# Fitting a nanobody to a helical patch on a NIPSNAP protein

Alanine and glycine give a binder little to grip, while charged side chains are costly to cover without a polar partner. This helical site on a NIPSNAP domain-containing protein from Alphaproteobacteria poses both problems, mixing small residues and greasy leucines with glutamates and an arginine.

The target sequence is: MIVEMRIYTLSFGSMVRYFELYRNLGQAIQWRTLGSPLGYYATEVGDLNQIVHLWRYASFADRAARRSALWQDAGWLAFAEAISPIIMAQESRLMIDAPLTSPEAHE

The starting binder, a nanobody (VHH), is: QVQLQESGGGLVQPGGSLRLSCAASGTIIKDNVMGWYRQAPGKERELVASILRSGTTVYAESVEGRFTISRDNVKNTLYLQMNSLKPEDTAMYYCRDFTSLSWGQGTQVTVSS

This is the structural model for those sequences.
Amino acid sequence: MIVEMRIYTLSFGSMVRYFELYRNLGQAIQWRTLGSPLGYYATEVGDLNQIVHLWRYASFADRAARRSALWQDAGWLAFAEAISPIIMAQESRLMIDAPLTSPEAHE
Amino acid sequence: QVQLQESGGGLVQPGGSLRLSCAASGTIIKDNVMGWYRQAPGKERELVASILRSGTTVYAESVEGRFTISRDNVKNTLYLQMNSLKPEDTAMYYCRDFTSLSWGQGTQVTVSS
């Protein structure tokens, strides 16, 4: 299992516009193609023009296949073009599960 | 205020062709991502084609090779040339401006034997 954290930095004042475009053009496509995100967030304090969203994949191969399917979708390509004027930067971190176990009731 | 007016729908036999038009006002379509959607009875609207700001065209797999999206920037009009029509292409067809998120009122396309 791997997790991808993606951070978009938007142009100043574009947060409302981004979510308007995302809800109308991109969200349904992305969620059916990648699965539901672990979380999808807008920055409230700090860097106020950032969006953070997290995705879980079974493997690197699963991520590659699902992202390839996403970027072959005509509606997704159109959405990406529609938001391109307000995207200033994108960052990605691919992460693995930390080597933790649930606390047990004994021992 | 953006207004989009579709026209060119009608009844056609399988294998036939139609050209849909979308006259736009209140926006300049050459600066926008534009798209054609369709909605069959009881189904959700689906994108069938879009034209990007660069002029690059993208298509749903179900229509690729049969449909062609284009625009006339002088007339501010979006087109969908639909060839080799099939009964499953029967739907109300809508154009959409991705900047304003406005829809047209739609034009009916019916493909029946």

All structures and effects on binding here come from computation, with none measured. Residues are numbered sequentially along each chain, without an antibody numbering scheme.

In the starting model, the nanobody's CDR3 loop meets target Arg17, Glu20, Leu21, Asn24 and Leu25 and reaches across to Ala78 and Ala82. CDR1, CDR2 and framework residue Leu47 lie along the target stretch from Ala74 to Pro85. A script chooses the edits and applies them to the best nanobody so far, called the parent.

## Arg53Tyr, Phe98Gly and Leu101Phe

What happens when aromatic rings arrive at two positions and leave a third? The design comes out far behind in the prediction. In the parent, binder Arg53 forms a salt bridge with target Glu81, while binder Phe98 and Leu101 both rest against target Leu25. The variant has no reliable pose. Lost charge and altered packing are plausible causes, but they cannot be separated here.

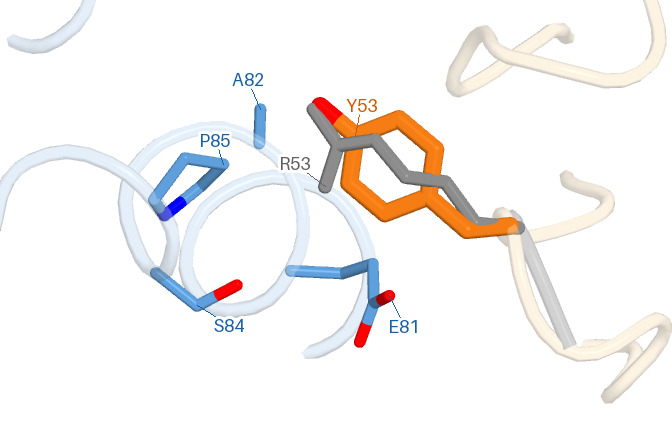
Arg53Tyr laid onto the parent's pose, with the old side chain in gray, the new one in orange, and target Glu81, Ala82, Ser84 and Pro85 in blue. Each close-up shows one of several predicted models, with close polar atoms joined by dashes; a bond that most other predictions lack is treated as absent in the text.

## Leu101Thr

How does threonine compare with leucine in CDR3? The prediction puts Leu101Thr far behind the parent. The leucine nestles among target Glu20, Leu21, Asn24 and Leu25, whereas the edited nanobody cannot be placed with confidence. Threonine is shorter and more polar, so it probably covers the target's leucines poorly.

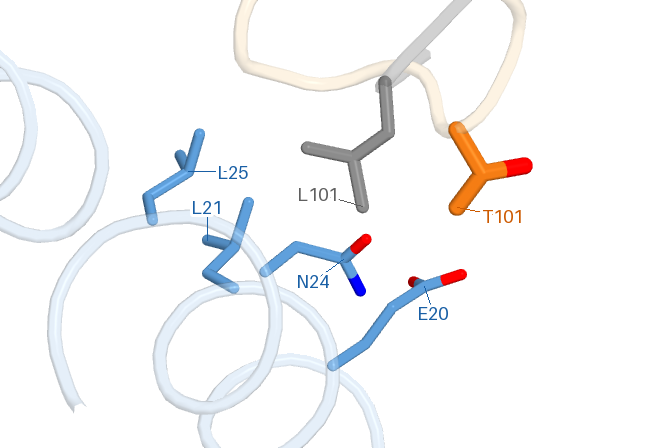
Leu101Thr laid onto the parent's pose, beside target Glu20, Leu21, Asn24 and Leu25.

## Val58Asn, Thr99Ile and Leu101Gly

What comes of an amide in CDR2, with isoleucine and glycine in CDR3? This combination lands far behind in the prediction. Binder Val58 originally touches target Ala74 and Leu77, and binder Thr99 hydrogen-bonds through its backbone to target Arg17. The new contacts are uncertain. Isoleucine could in principle keep a backbone bond, but glycine has no side chain to replace the packing of Leu101.

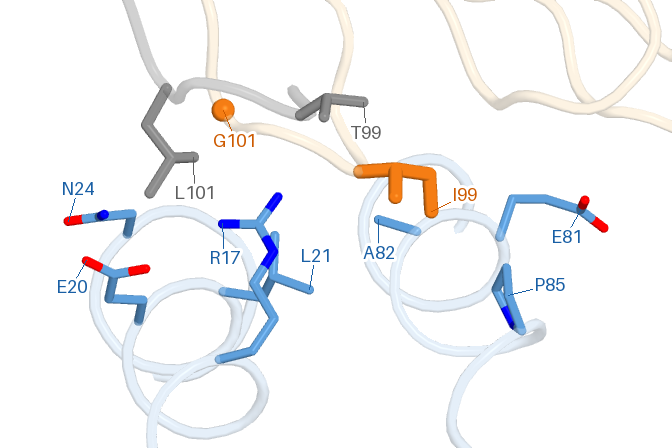
Leu101Gly and Thr99Ile, with target residues including Arg17, Glu20, Leu21 and Asn24.

## Ser50Asp

What does a negative charge do at position 50? Ser50Asp comes out behind by a wide predicted margin. The serine only grazes target Ala74 and Ala78, and no dependable pose emerges with aspartate. Alanines offer a carboxylate no compensation for the water it sheds, which may explain why so light a contact is so sensitive.

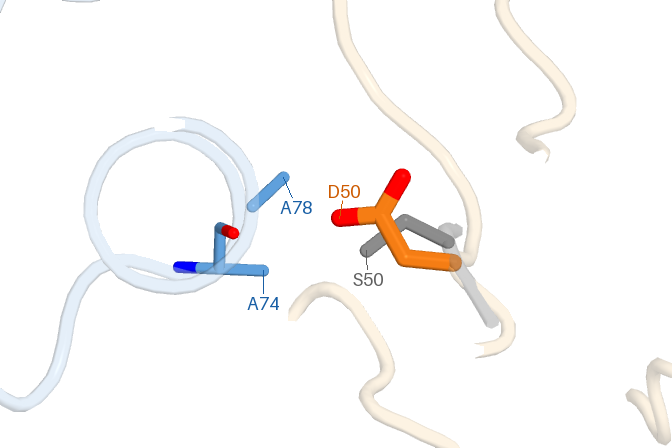
Ser50Asp with target Ala74 and Ala78.

## Val33Leu, Leu52Ile and Leu101Val

How does the interface respond to swaps among aliphatic side chains? In the prediction, the design falls far behind. Binder Val33 and Leu52 both sit against target Ala78 and Glu81 in the parent, while the variant's placement is unresolved. All three edits preserve hydrophobic character, which suggests that length or branching matters at one or more of these positions.

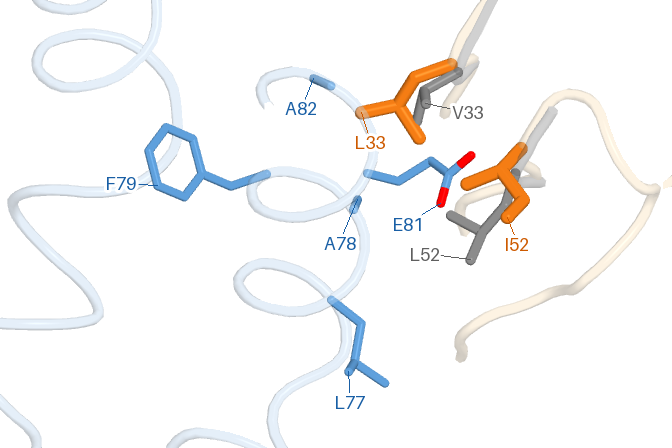
Val33Leu and Leu52Ile laid onto the parent's pose, near target Leu77, Ala78, Phe79, Glu81 and Ala82.

## Leu101Gly

What if the only edit is to remove the side chain at 101? Leu101Gly trails far behind in the prediction. Nothing remains to fill the leucine's place beside target Leu21 and Leu25, and the model finds no convincing complex. This edit is enough for a large setback without Val58Asn or Thr99Ile, probably through lost packing and perhaps a looser loop.

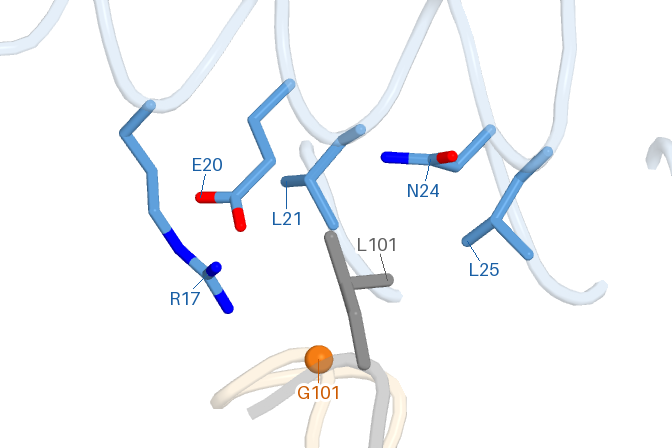
Leu101Gly with target Arg17, Glu20, Leu21, Asn24 and Leu25.

## Leu52Glu, Phe98Arg and Leu101Tyr

How do two charges and a phenol fare in place of three hydrophobic side chains? They leave the design far behind in the prediction. The parent's Leu52 lies against target Ala78 and Glu81, and its Phe98 against target Leu25, Ala78 and Ala82. Without a trustworthy new pose, the explanation is an inference: glutamate could repel target Glu81, and arginine would bring charge to a nonpolar patch.

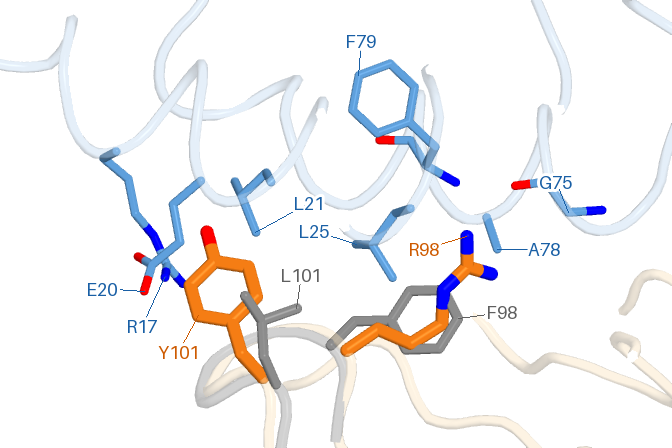
Phe98Arg and Leu101Tyr laid onto the parent's pose, with target residues including Glu20, Leu21, Leu25 and Ala78.

## Ser100Leu

What does an extra leucine in CDR3 do? Ser100Leu comes out behind in the prediction, though less heavily than the earlier designs. The serine makes only glancing contact with target Arg17, and the leucine variant has no assured position on the target. So slight a contact does not explain the result.

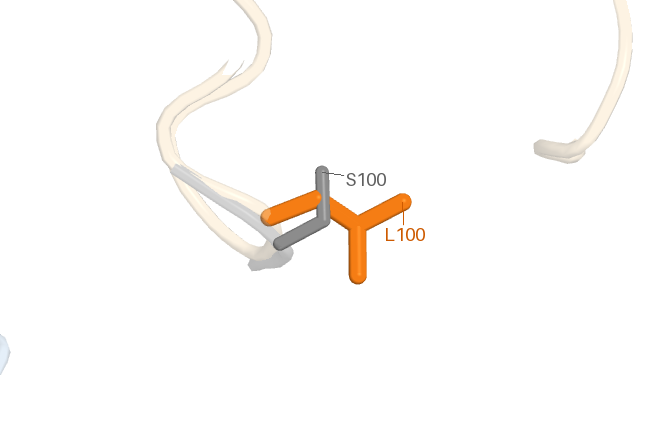
Ser100Leu, with no target residue near enough to be drawn.

## Tyr59Val, Phe98Tyr and Leu101Tyr

What follows when CDR2 gives up a tyrosine and CDR3 takes two? The computed result puts the design far behind. Binder Tyr59 only brushes target Ala74, whereas binder Phe98 and Leu101 cover the surface around target Leu25. The new arrangement is uncertain. Hydroxyl groups and added bulk may suit that surface poorly, although Tyr59Val could also contribute.

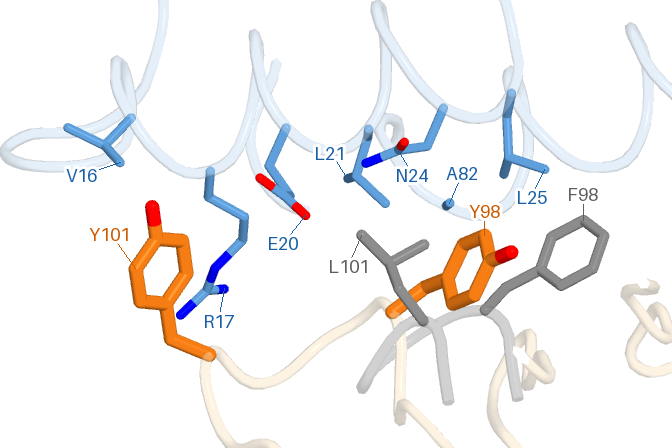
Phe98Tyr and Leu101Tyr, with target residues including Leu21, Asn24, Leu25 and Ala82.

## Arg96His, Thr99Gln and Leu101His

How does CDR3 behave with two histidines and a glutamine? It too comes out far behind in the prediction. Binder Arg96 normally hydrogen-bonds to both the side chain and the backbone of target Asn24. No new contacts can be assigned reliably, but histidine may lack the reach needed at 96 and be too polar at 101.

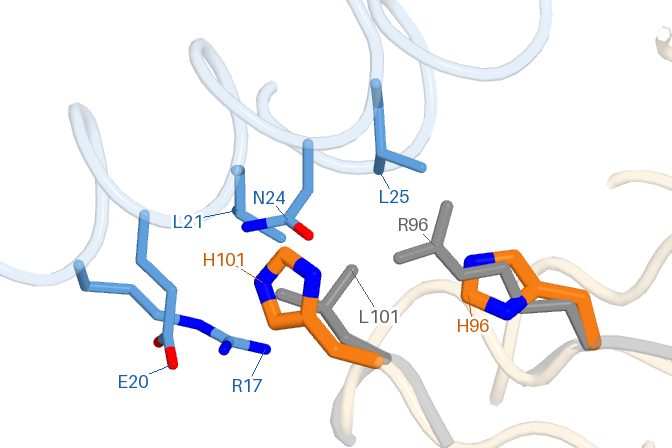
Leu101His and Arg96His laid onto the parent's pose, beside target Arg17, Glu20, Leu21, Asn24 and Leu25.

## Val58Gly

What if the only edit is to remove the side chain at 58? Val58Gly comes out ahead in the prediction and becomes the new parent. Valine presses against target Ala74 and Leu77, while glycine just skims Ala74. Reduced contact does not itself explain a gain. Possibly the valine crowds the helix, or glycine lets the binder's backbone settle more comfortably.

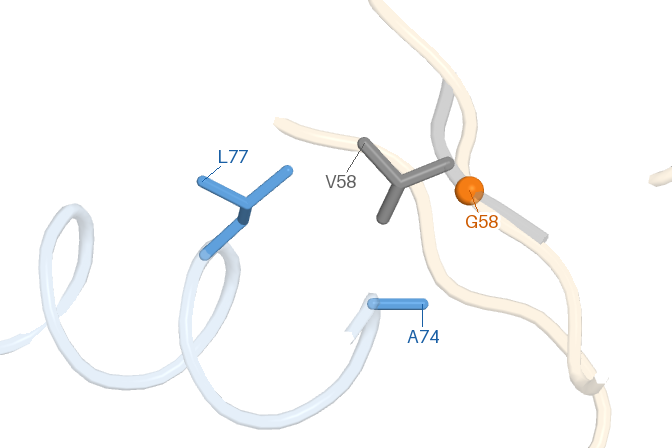
Val58Gly with target Ala74 and Leu77.

## Leu52Phe

With Gly58 carried forward, what does an aromatic ring do at 52? The prediction places Leu52Phe far behind the new parent. Phenylalanine keeps the leucine's contacts with target Ala78 and Glu81 and adds Leu77. Elsewhere, however, binder Arg96 loses its hydrogen bond to the backbone of target Asn24. The larger ring may shift the nanobody, gaining local contact at the expense of the overall fit.

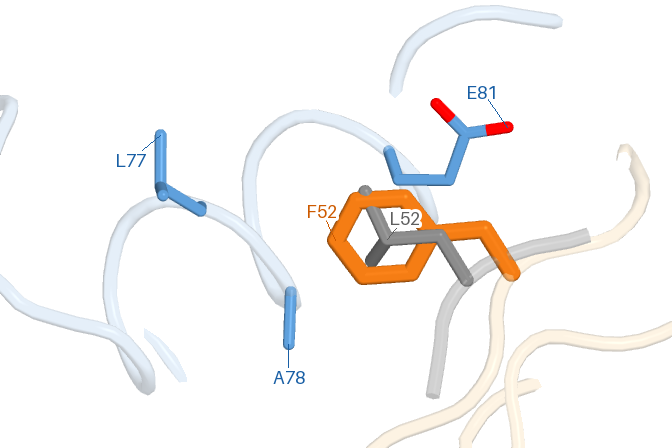
Leu52Phe with target Leu77, Ala78 and Glu81.

## Leu101Tyr

How does tyrosine at 101 fare as a lone edit? Leu101Tyr ends up far behind in the prediction. The leucine's seat among target Glu20, Leu21, Asn24 and Leu25 gives way to an ill-defined complex. Together with the threonine and glycine designs, this suggests a preference for a medium-sized, nonpolar side chain.

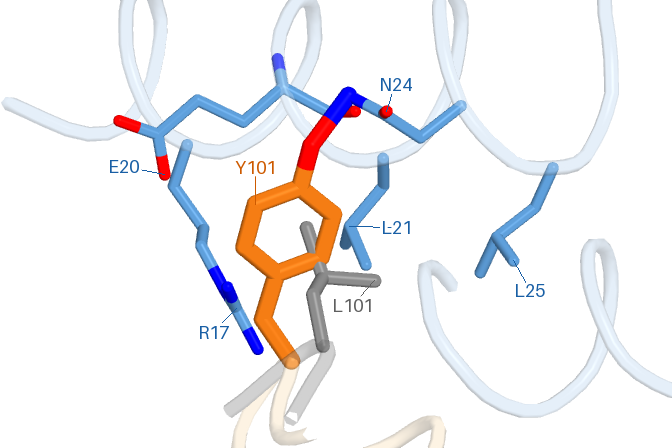
Leu101Tyr with target Arg17, Glu20, Leu21, Asn24 and Leu25.

## Arg53Ser, Phe98Tyr and Leu101Phe

What does a serine in CDR2 do alongside two aromatic edits in CDR3? This design comes out a long way behind in the prediction. In this parent, Arg53 pairs with target Glu81, Phe98 meets target Leu25 and Ala78, and Leu101 keeps its usual neighbors. The variant cannot be confidently positioned. Serine cannot form the salt bridge, but either ring could share responsibility.

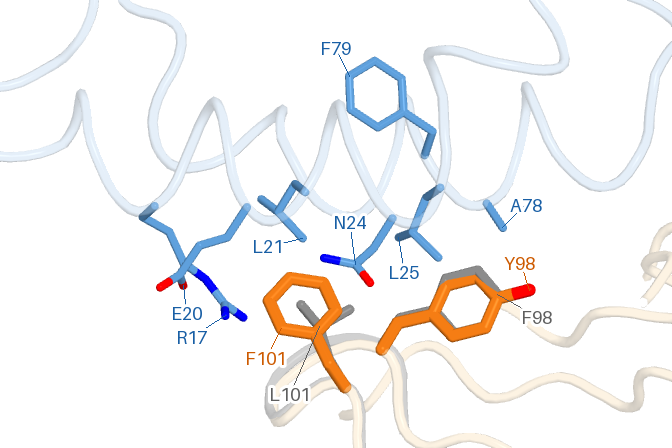
Leu101Phe and Phe98Tyr, with target residues including Leu21, Asn24, Leu25 and Ala78.

## Asn32Thr, Phe98Leu and Ser100Thr

What results from two threonines and a leucine in place of a ring? The design moves ahead in the prediction, and all three edits join Gly58 in the parent. Position 32 has no lasting target contact before or after. Binder Leu98 keeps the contact with target Leu25 but gives up Ala78, and binder Thr100 lightly touches target Arg17, where the parent's serine has no consistent contact.

Other contacts shift too. Binder Arg53 gains a hydrogen bond from its own backbone to target Glu81 and another to target Ser84, while binder Arg96 loses its bond to the backbone of target Asn24. The same loss occurs with Leu52Phe, so it does not by itself decide an outcome. The nanobody may be reseating in a way that favors CDR2, but no single edit can take the credit.

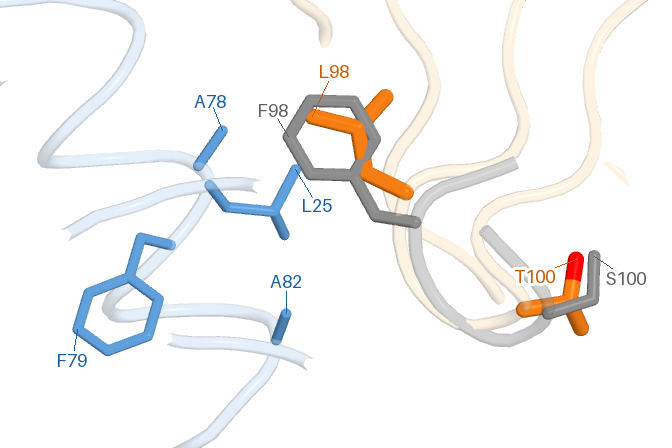
Phe98Leu and Ser100Thr with target Leu25, Ala78, Phe79 and Ala82.

## Gly58Asp

How does position 58 respond to an acidic side chain? Gly58Asp drops far behind the updated parent in the prediction. Glycine lies just within reach of target Ala74, and with aspartate the pose is no longer reliable. A carboxylate next to target Ala74 and Leu77 would probably be both cramped and poorly hydrated.

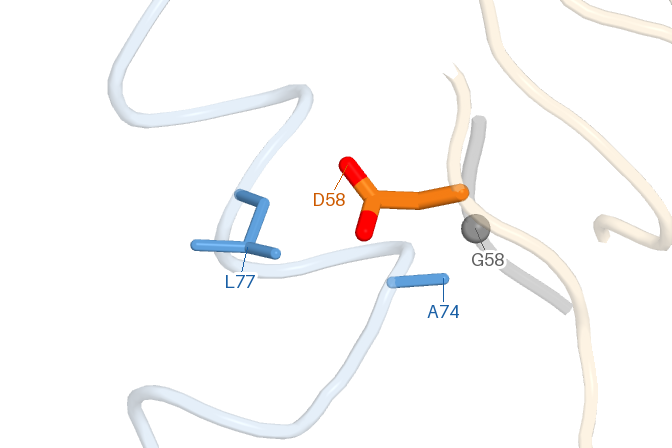
Gly58Asp with target Ala74 and Leu77.

## Gly58Tyr

What about an uncharged aromatic residue in the same place? By a large predicted margin, Gly58Tyr also comes out behind. Glycine's faint contact with target Ala74 is replaced by no well-defined arrangement. Since aspartate and tyrosine both trail glycine, as valine does in an earlier parent, limited room or a backbone preference seems a likelier explanation than charge alone.

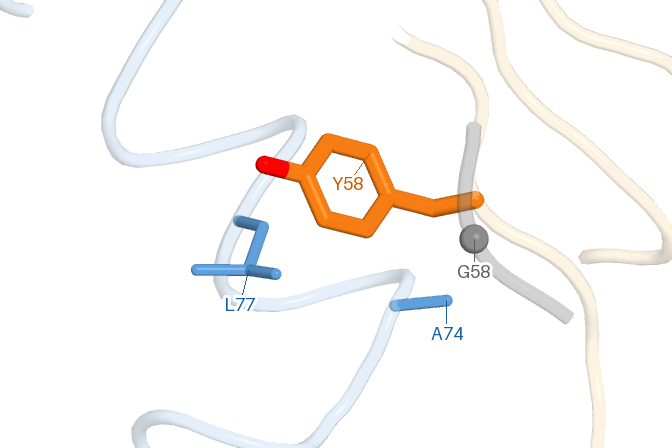
Gly58Tyr with target Ala74 and Leu77.

## Arg53Asn

What changes when a neutral amide replaces the arginine at 53? Arg53Asn comes out far behind in the prediction. Asparagine still touches and hydrogen-bonds to target Glu81, but the salt bridge, the bonds involving backbone atoms and the link to target Ser84 are gone. Arginine's charge and reach appear to supply something that a short polar group cannot.

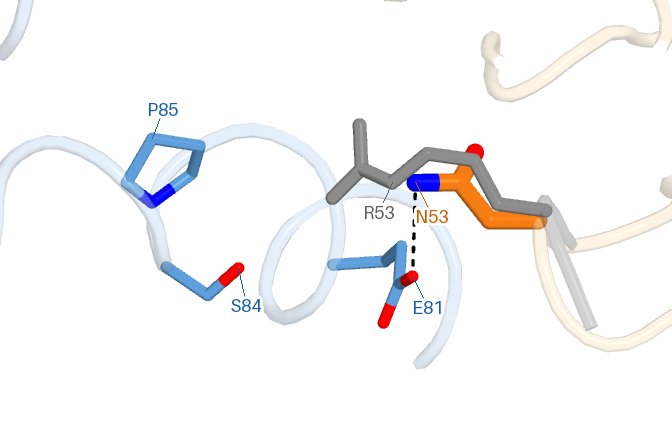
Arg53Asn with target Glu81, Ser84 and Pro85.

## The design with Asn32Thr, Val58Gly, Phe98Leu and Ser100Thr

The best design overall carries these four edits and comes out far ahead of the starting nanobody in the prediction. Its interface is modelled with moderate confidence, and whether it really binds is unknown.

Its sequence is: QVQLQESGGGLVQPGGSLRLSCAASGTIIKDTVMGWYRQAPGKERELVASILRSGTTGYAESVEGRFTISRDNVKNTLYLQMNSLKPEDTAMYYCRDLTTLSWGQGTQVTVSS

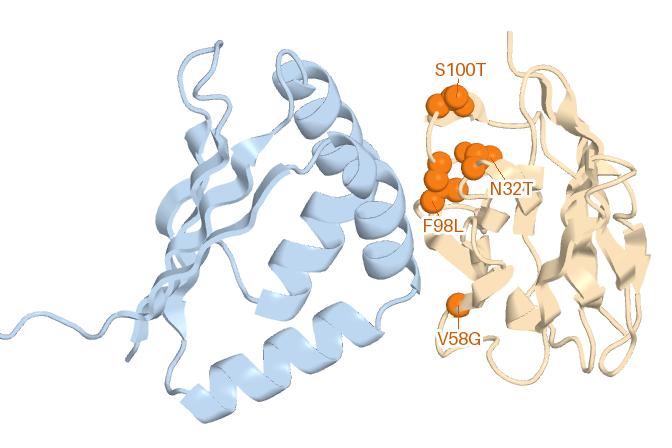
The final complex, with the target in pale blue, the binder in pale orange, and the side chains that differ from the start as orange spheres.

## What this target wants from a binder

The predictions favor well-fitted aliphatic side chains flanked by long polar ones. The clearest preferences are for binder Leu101, against target Glu20, Leu21, Asn24 and Leu25, and binder Arg53, engaging target Glu81 and Ser84. Binder Val33, Leu47, Leu52 and Leu98 supply the remaining packing, while Arg96 and the backbone of Thr99 hydrogen-bond to target Asn24 and Arg17, respectively. Of these supporting positions, only 52 is tested alone, and Leu98 is favored only as part of a set with Thr32 and Thr100.

Near target Ala74, the predictions favor small residues, with glycine at binder position 58 and serine over aspartate at 50. They argue against shrinking Leu101, shortening and neutralizing Arg53, bringing carboxylates to the alanine-rich face, or adding aromatic bulk at 52, 58 or 101.